# A helical minibinder against a bacterial ABC transporter substrate-binding protein

The target was the substrate-binding protein of a bacterial ABC transporter, or possibly one domain of it: MQPNLLKEVFADIERVAKTFDIDPQSVLAKLKQRIKKIRTKIENIDPKPTVVALEWTEPLMGGGNWIPELVEIAGGRILLSSKGEHSPYITWENLIAANPDVIVIMPCGFDLERTEKEAQILNNHSDWKNLKAVKNGQVFIVDGNAYFNRPSQRLVDSTEILAEILHPSLFNYGFKGKSWKALTV

The starting design was a 65-residue minibinder: MSIFERFKEAFSRKDTRKVLELFIKAVRQGDEELAEEMMEYAAKMGDDKILDKFEILYLLVMAQQ

The site had two parts. One was a largely hydrophobic patch formed by the target's Ile13, Val16, Ala17, Phe20, Ile22, Pro24 and Val27, with Asp12 at its edge. The other was a polar, positively charged stretch running from Arg150 to Arg154. The binder's helix 4 spanned both, with Asp48, Asp52 and Glu55 at the polar stretch and Ile56, Leu57 and Leu60 on the hydrophobic patch. Its helix 2 gathered Arg17, Leu20, Glu21 and Ile24 around the target's Phe20.

All structures and binding changes described here came from computation, and none was measured. Each trial was built on and compared with the template, the best design up to that point.

## Helix 4 along the hydrophobic patch

In trial 1, Gln64Met was predicted to be harmful. The binder's glutamine had rested against the target's Ile22, whereas methionine lay against Asp23. Trading a hydrophobic neighbour for a carboxylate probably offered a nonpolar side chain little.

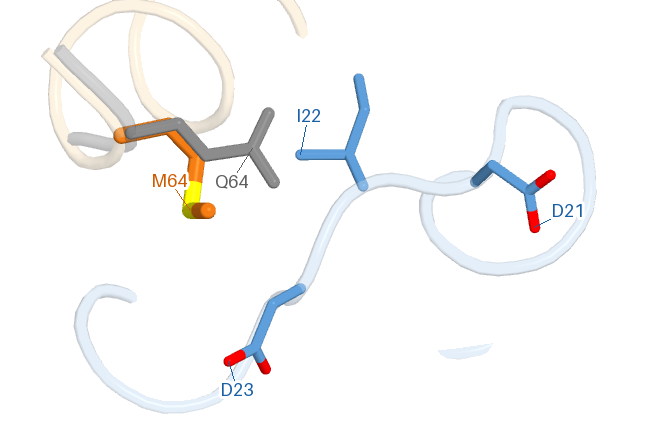
Gln64Met near the target's Asp21, Ile22 and Asp23, with the old side chain gray, the new one orange and target residues blue. Each close-up shows one of several predicted models, with close polar atoms joined by dashes; only those that persist from model to model count as bonds in the text.

Trial 2, Val61Asp, was also expected to hurt. Valine had only grazed the target's Ile22, and aspartate found no lasting partner. The binder's Ile56 shifted from the target's Gln153 to Val16, and Arg17 left the target's Phe20. A charge beside the hydrophobic patch may have been unwelcome, and aspartate is also a poor helix former.

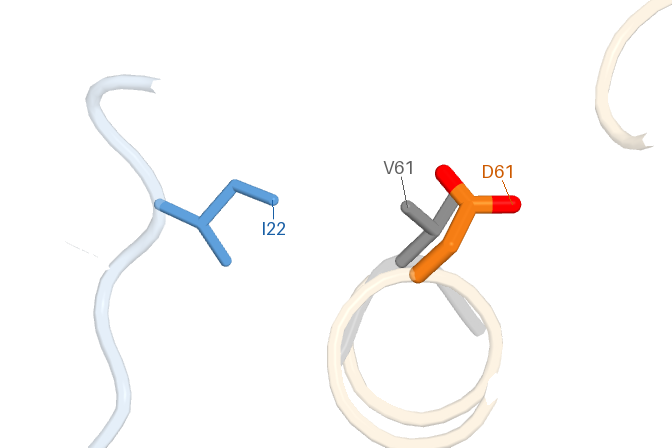
Val61Asp beside the target's Ile22.

With Leu57Phe in trial 3, predicted binding was sharply reduced. Leucine had sat on the target's Val16, but the ring reached to Phe20 and Ile22 instead. The binder's Arg17 and Glu21 both lost Phe20, and Asp48 lost its salt bridge to the target's Arg150. Although new contacts formed elsewhere, the ring seemed too bulky for the place where both binder helices met the target.

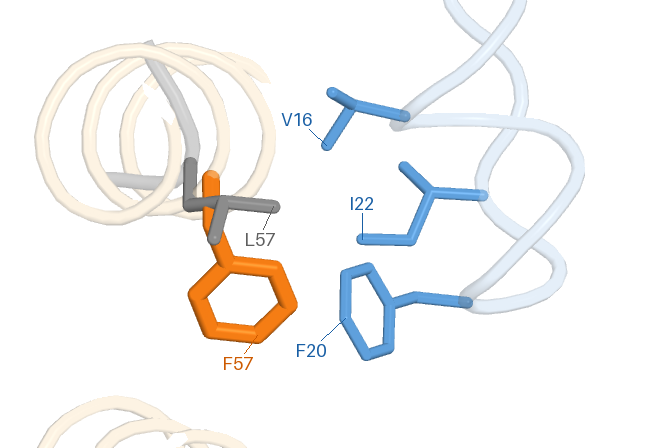
Leu57Phe with the target's Val16, Phe20 and Ile22.

Leu59Val, in trial 4, was predicted to be harmless. Valine settled against the target's Val27, which leucine had only brushed. The binder's Glu55 took over from Asp48 in pairing with the target's Arg150, while losing its hydrogen bond to Gln153. Gains and losses apparently balanced, and the substitution was not kept.

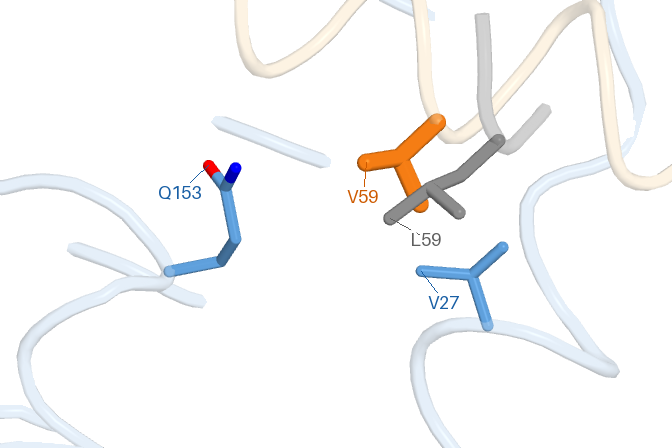
Leu59Val near the target's Val27 and Gln153.

Trial 5 introduced Val61Lys, which was predicted to be highly damaging. Lysine gave up valine's light touch on the target's Ile22 and gained no stable contact. Among other rearrangements, the binder's Arg17 lost the target's Phe20, and Asp48 its salt bridge to Arg150. Since charges of both signs had fared poorly, position 61 probably needed to stay nonpolar, though its sparse contacts did not explain the size of the effect.

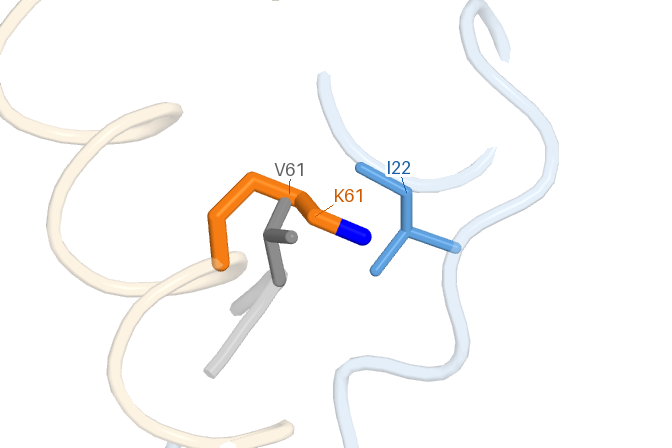
Val61Lys beside the target's Ile22.

Leu60Glu + Val61Ala, in trial 6, was expected to hurt severely. The binder could no longer be placed reliably on the target. Leu60 had nestled among the target's Ala17, Ile22, Pro24 and Val27, where burying a carboxylate would be costly. That was the likelier cause, but the smaller side chain at position 61 could have contributed.

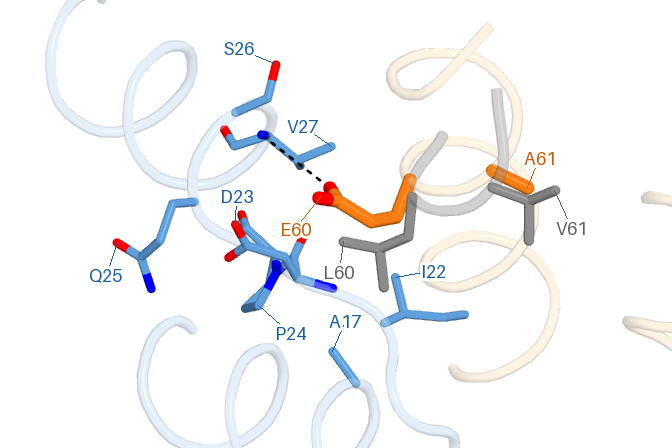
Leu60Glu + Val61Ala with the target's Ala17 and the stretch from Ile22 to Val27.

## The polar stretch and the middle of the interface

Predicted binding was reduced in trial 7 by Arg17Gly + Glu55Asp. Glycine lost the arginine's contact with the target's Phe20, and the binder's Glu21 came off that ring too. Asp55 formed salt bridges with the target's Arg150 and Arg154 but lacked the glutamate's hydrogen bond to Gln153. Poorer cover of Phe20, a less stable helix or the shorter acid could each have been responsible.

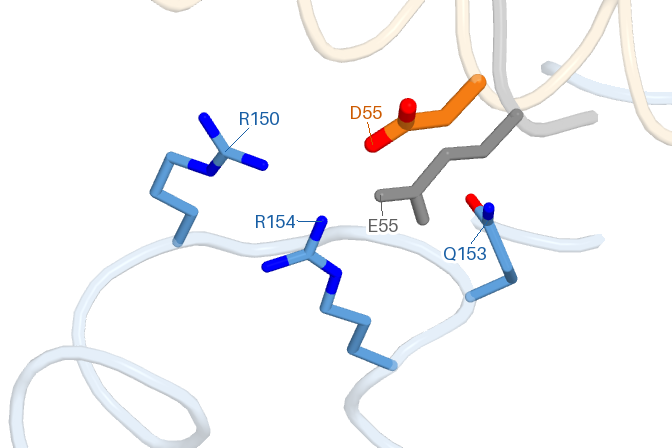
Glu55Asp facing the target's Arg150, Gln153 and Arg154.

In trial 8, Lys53Tyr + Leu59Ile was predicted to be tolerated, with no clear gain. Tyrosine exchanged the lysine's salt bridge to the target's Asp12 for packing against Val16, while isoleucine engaged the target's Val27 and Gln153. The salt bridge thus seemed dispensable, at least alongside this extra packing. Neither substitution was carried forward.

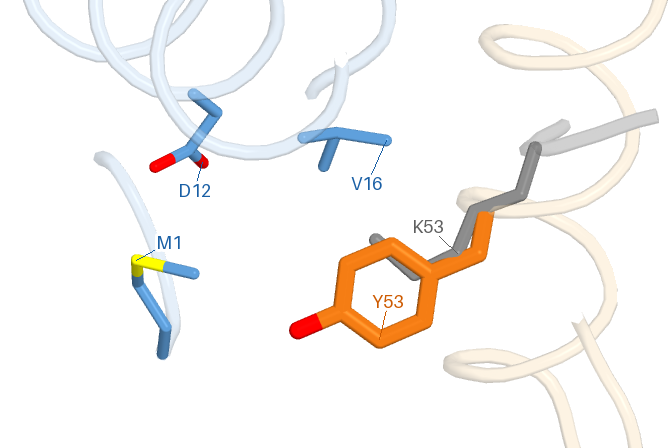
Lys53Tyr near the target's Met1, Asp12 and Val16.

Trial 9 combined Lys53Tyr + Leu57Asp, and predicted binding was greatly reduced. No dependable binding arrangement emerged. Because the tyrosine had been accommodated in trial 8, suspicion fell on the aspartate, which put a charge where leucine had covered the target's Val16. Together with trial 3, this suggested that position 57 needed both the size and the hydrophobicity of leucine.

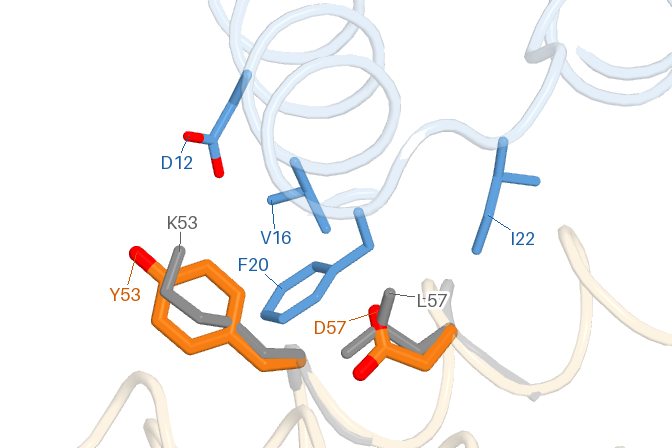
Lys53Tyr + Leu57Asp with the target's Asp12, Val16, Phe20 and Ile22.

Lys49Tyr left predicted binding essentially unchanged in trial 10. Neither side chain held a contact with the target, as would be expected of a peripheral position. The binder's Leu59 moved closer to the target's Val27, but the template stayed as it was.

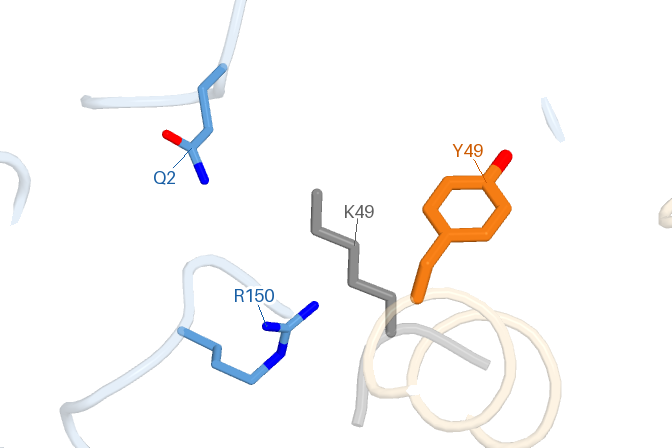
Lys49Tyr with the target's Gln2 and Arg150.

In trial 11, Asp52Thr was predicted to be advantageous. Aspartate had lain against the target's Arg150 and Ser152 and formed a salt bridge with the arginine, whereas threonine kept only Ser152. The binder's Leu51 now leaned on Arg150. Its Glu55 exchanged the target's Gln153 and Arg154 for a salt bridge to Arg150 and a hydrogen bond to Ser152. Removing one of several clustered acids may have let the neighbouring side chains fit this loop better. This design became the template.

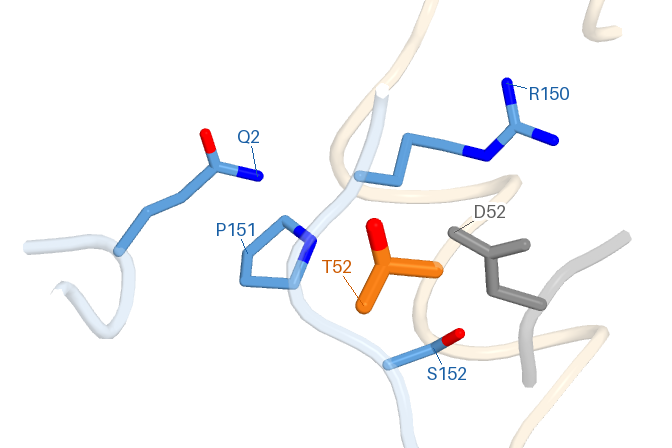
Asp52Thr with the target's Gln2, Arg150, Pro151 and Ser152.

Trial 12, Lys49Trp + Leu60Arg, was predicted to be very harmful. The modelled complex lost any well-defined arrangement. The binder's Lys49 had only skimmed the target's Gln2, and that position had already accepted an aromatic residue. The more probable culprit was the arginine, directed into Leu60's hydrophobic pocket, although it was not tested alone.

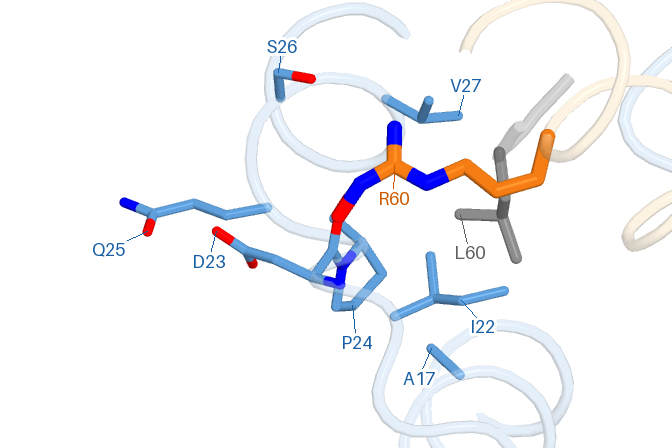
Leu60Arg with the target's Ala17 and residues Ile22 to Val27.

## Helix 2 and the flanks of helix 4

Ile24Leu was predicted to be harmless in trial 13. Leucine lay against the target's Phe20 just as isoleucine had, suggesting that the ring accepted either branching pattern. The template kept isoleucine.

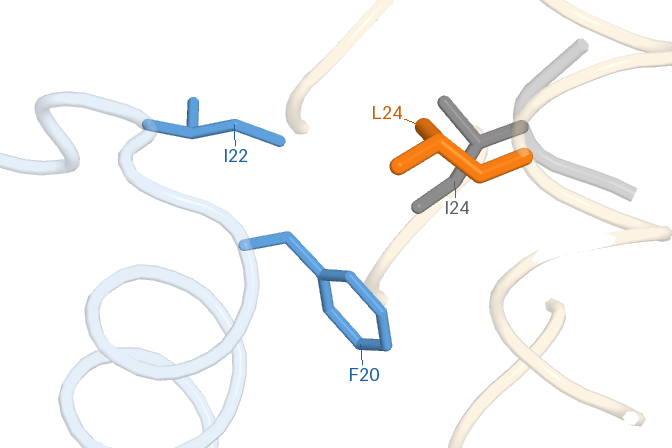
Ile24Leu beside the target's Phe20 and Ile22.

For Ile24Leu + Gln64Asn in trial 14, predicted binding was again about the same, and the pair was not kept. The binder's Leu24 stayed on the target's Phe20. Asparagine replaced the glutamine's packing against the target's Ile22 with a hydrogen bond to the backbone of Asp23. Methionine could not have made that bond, which may explain why an amide fared better at this edge.

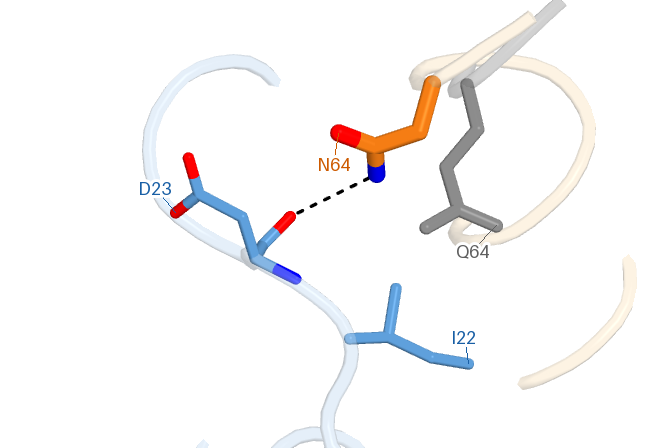
Gln64Asn near the target's Ile22 and Asp23.

Arg17Tyr + Leu59Val, in trial 15, was expected to help. In the template, the binder's Arg17 donated a hydrogen bond to the backbone of the target's Thr19, whereas tyrosine laid its ring against both Thr19 and Phe20. Val59 kept the target's Gln153 but let go of Val27. The binder's Glu21 left Phe20, while Thr52 reached the target's Pro151, and Ile56 gained Ser152 and a backbone hydrogen bond to Gln153.

Aromatic packing was an attractive explanation, since Leu59Val alone had made little difference. That test had used an earlier template, however, so the credit could not be divided. Both substitutions entered the template.

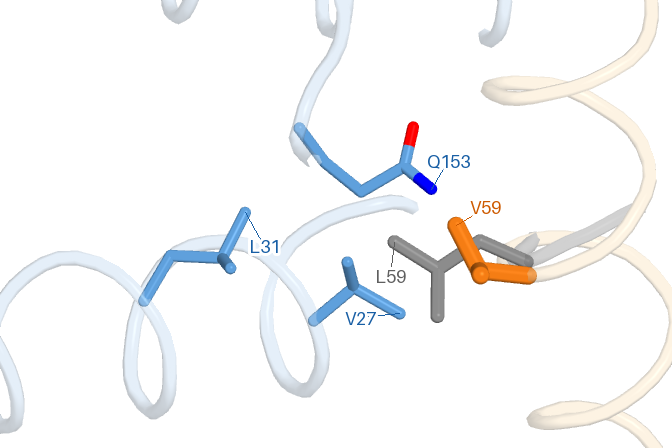
Leu59Val with the target's Val27, Leu31 and Gln153.

Trial 16 applied Lys49Tyr to this template, and predicted binding was effectively unchanged. Lysine had no persistent partner, and tyrosine made only glancing contact with the target's Gln2, apparently too little to matter. Lysine was retained.

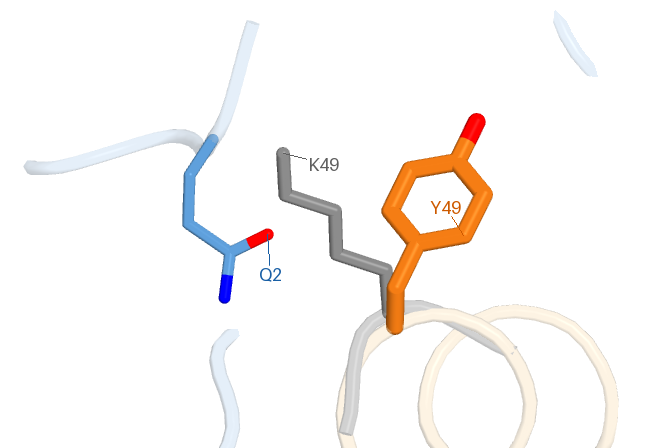
Lys49Tyr near the target's Gln2.

In trial 17, Leu20Asp + Glu55Pro was predicted to be severely damaging. The binder's Asp20 still adjoined the target's Phe20, but presented a charge to the ring. Proline kept the backbone hydrogen bond to the target's Gln153 while losing the glutamate's interactions with Arg150, Ser152 and Arg154, and it may have distorted helix 4. The binder's Tyr17 also lost the target's Thr19 and Phe20. Both parts of the site were disturbed, so neither substitution could be singled out.

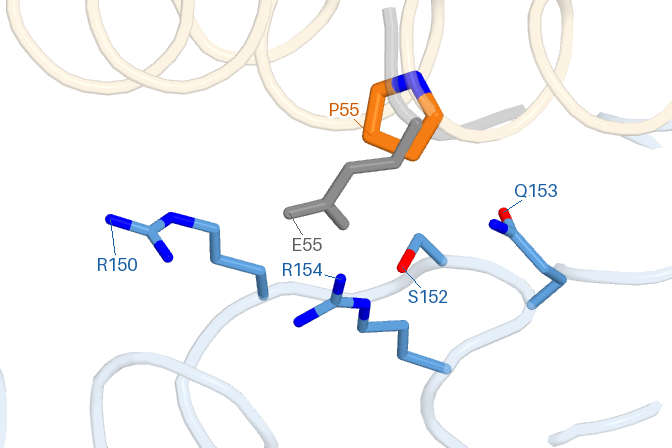
Glu55Pro facing the target's Arg150, Ser152, Gln153 and Arg154.

Arg28His was expected to hurt in trial 18. Arginine had just reached the target's Ile22, and the shorter histidine made no lasting contact. The binder's Lys53 also shifted its packing from the target's Val16 to Asp12. These small changes did not clearly account for the result.

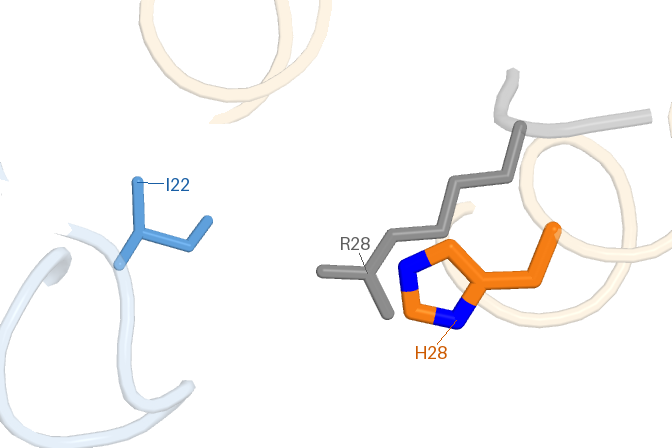
Arg28His beside the target's Ile22.

## What the target wants from a binder

The best design was the template from trial 15, carrying Arg17Tyr + Asp52Thr + Leu59Val. Its predicted binding was greatly improved over the start, and its interface was modelled with confidence.

Its sequence was: MSIFERFKEAFSRKDTYKVLELFIKAVRQGDEELAEEMMEYAAKMGDDKILTKFEILYVLVMAQQ

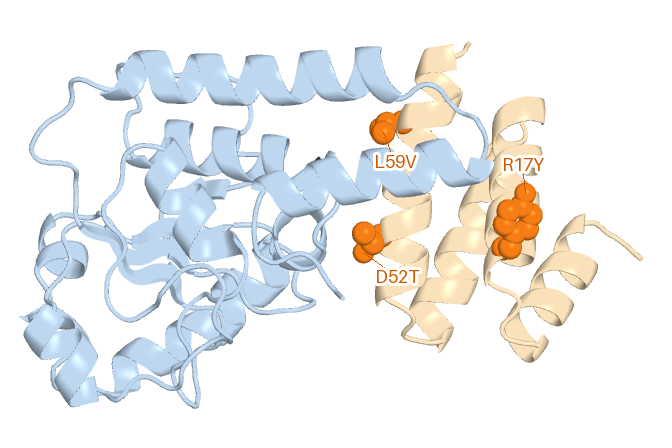
The final complex, with the target pale blue, the binder pale orange and the side chains that differ from the start as orange spheres.

The predictions favored an aliphatic core on the binder's helix 4. Ile56 and Leu57 covered the target's Val16, and Leu60 filled the pocket formed by the target's Ile13, Ala17, Ile22, Pro24 and Val27. Around the target's Phe20, they favored nonpolar cover from helix 2: tyrosine at 17 (tested together with Val59), leucine at 20, and isoleucine or leucine at 24.

At the target's Arg150 to Arg154 stretch, the preferred binder had a neutral threonine at 52, with Glu55 supplying the salt bridge and Asp48 and Leu51 resting against Arg150. At the margins, the predictions favored valine at 61, an amide at 64 and arginine over histidine at 28. They left some freedom at binder positions 49, 53 and 59.

The clearest things to avoid were a bulky ring at binder position 57 and a charge at 61. Judging from paired substitutions, the predictions also disfavored charges at 20, 57 and 60, glycine at 17, and proline or the shorter aspartate at 55.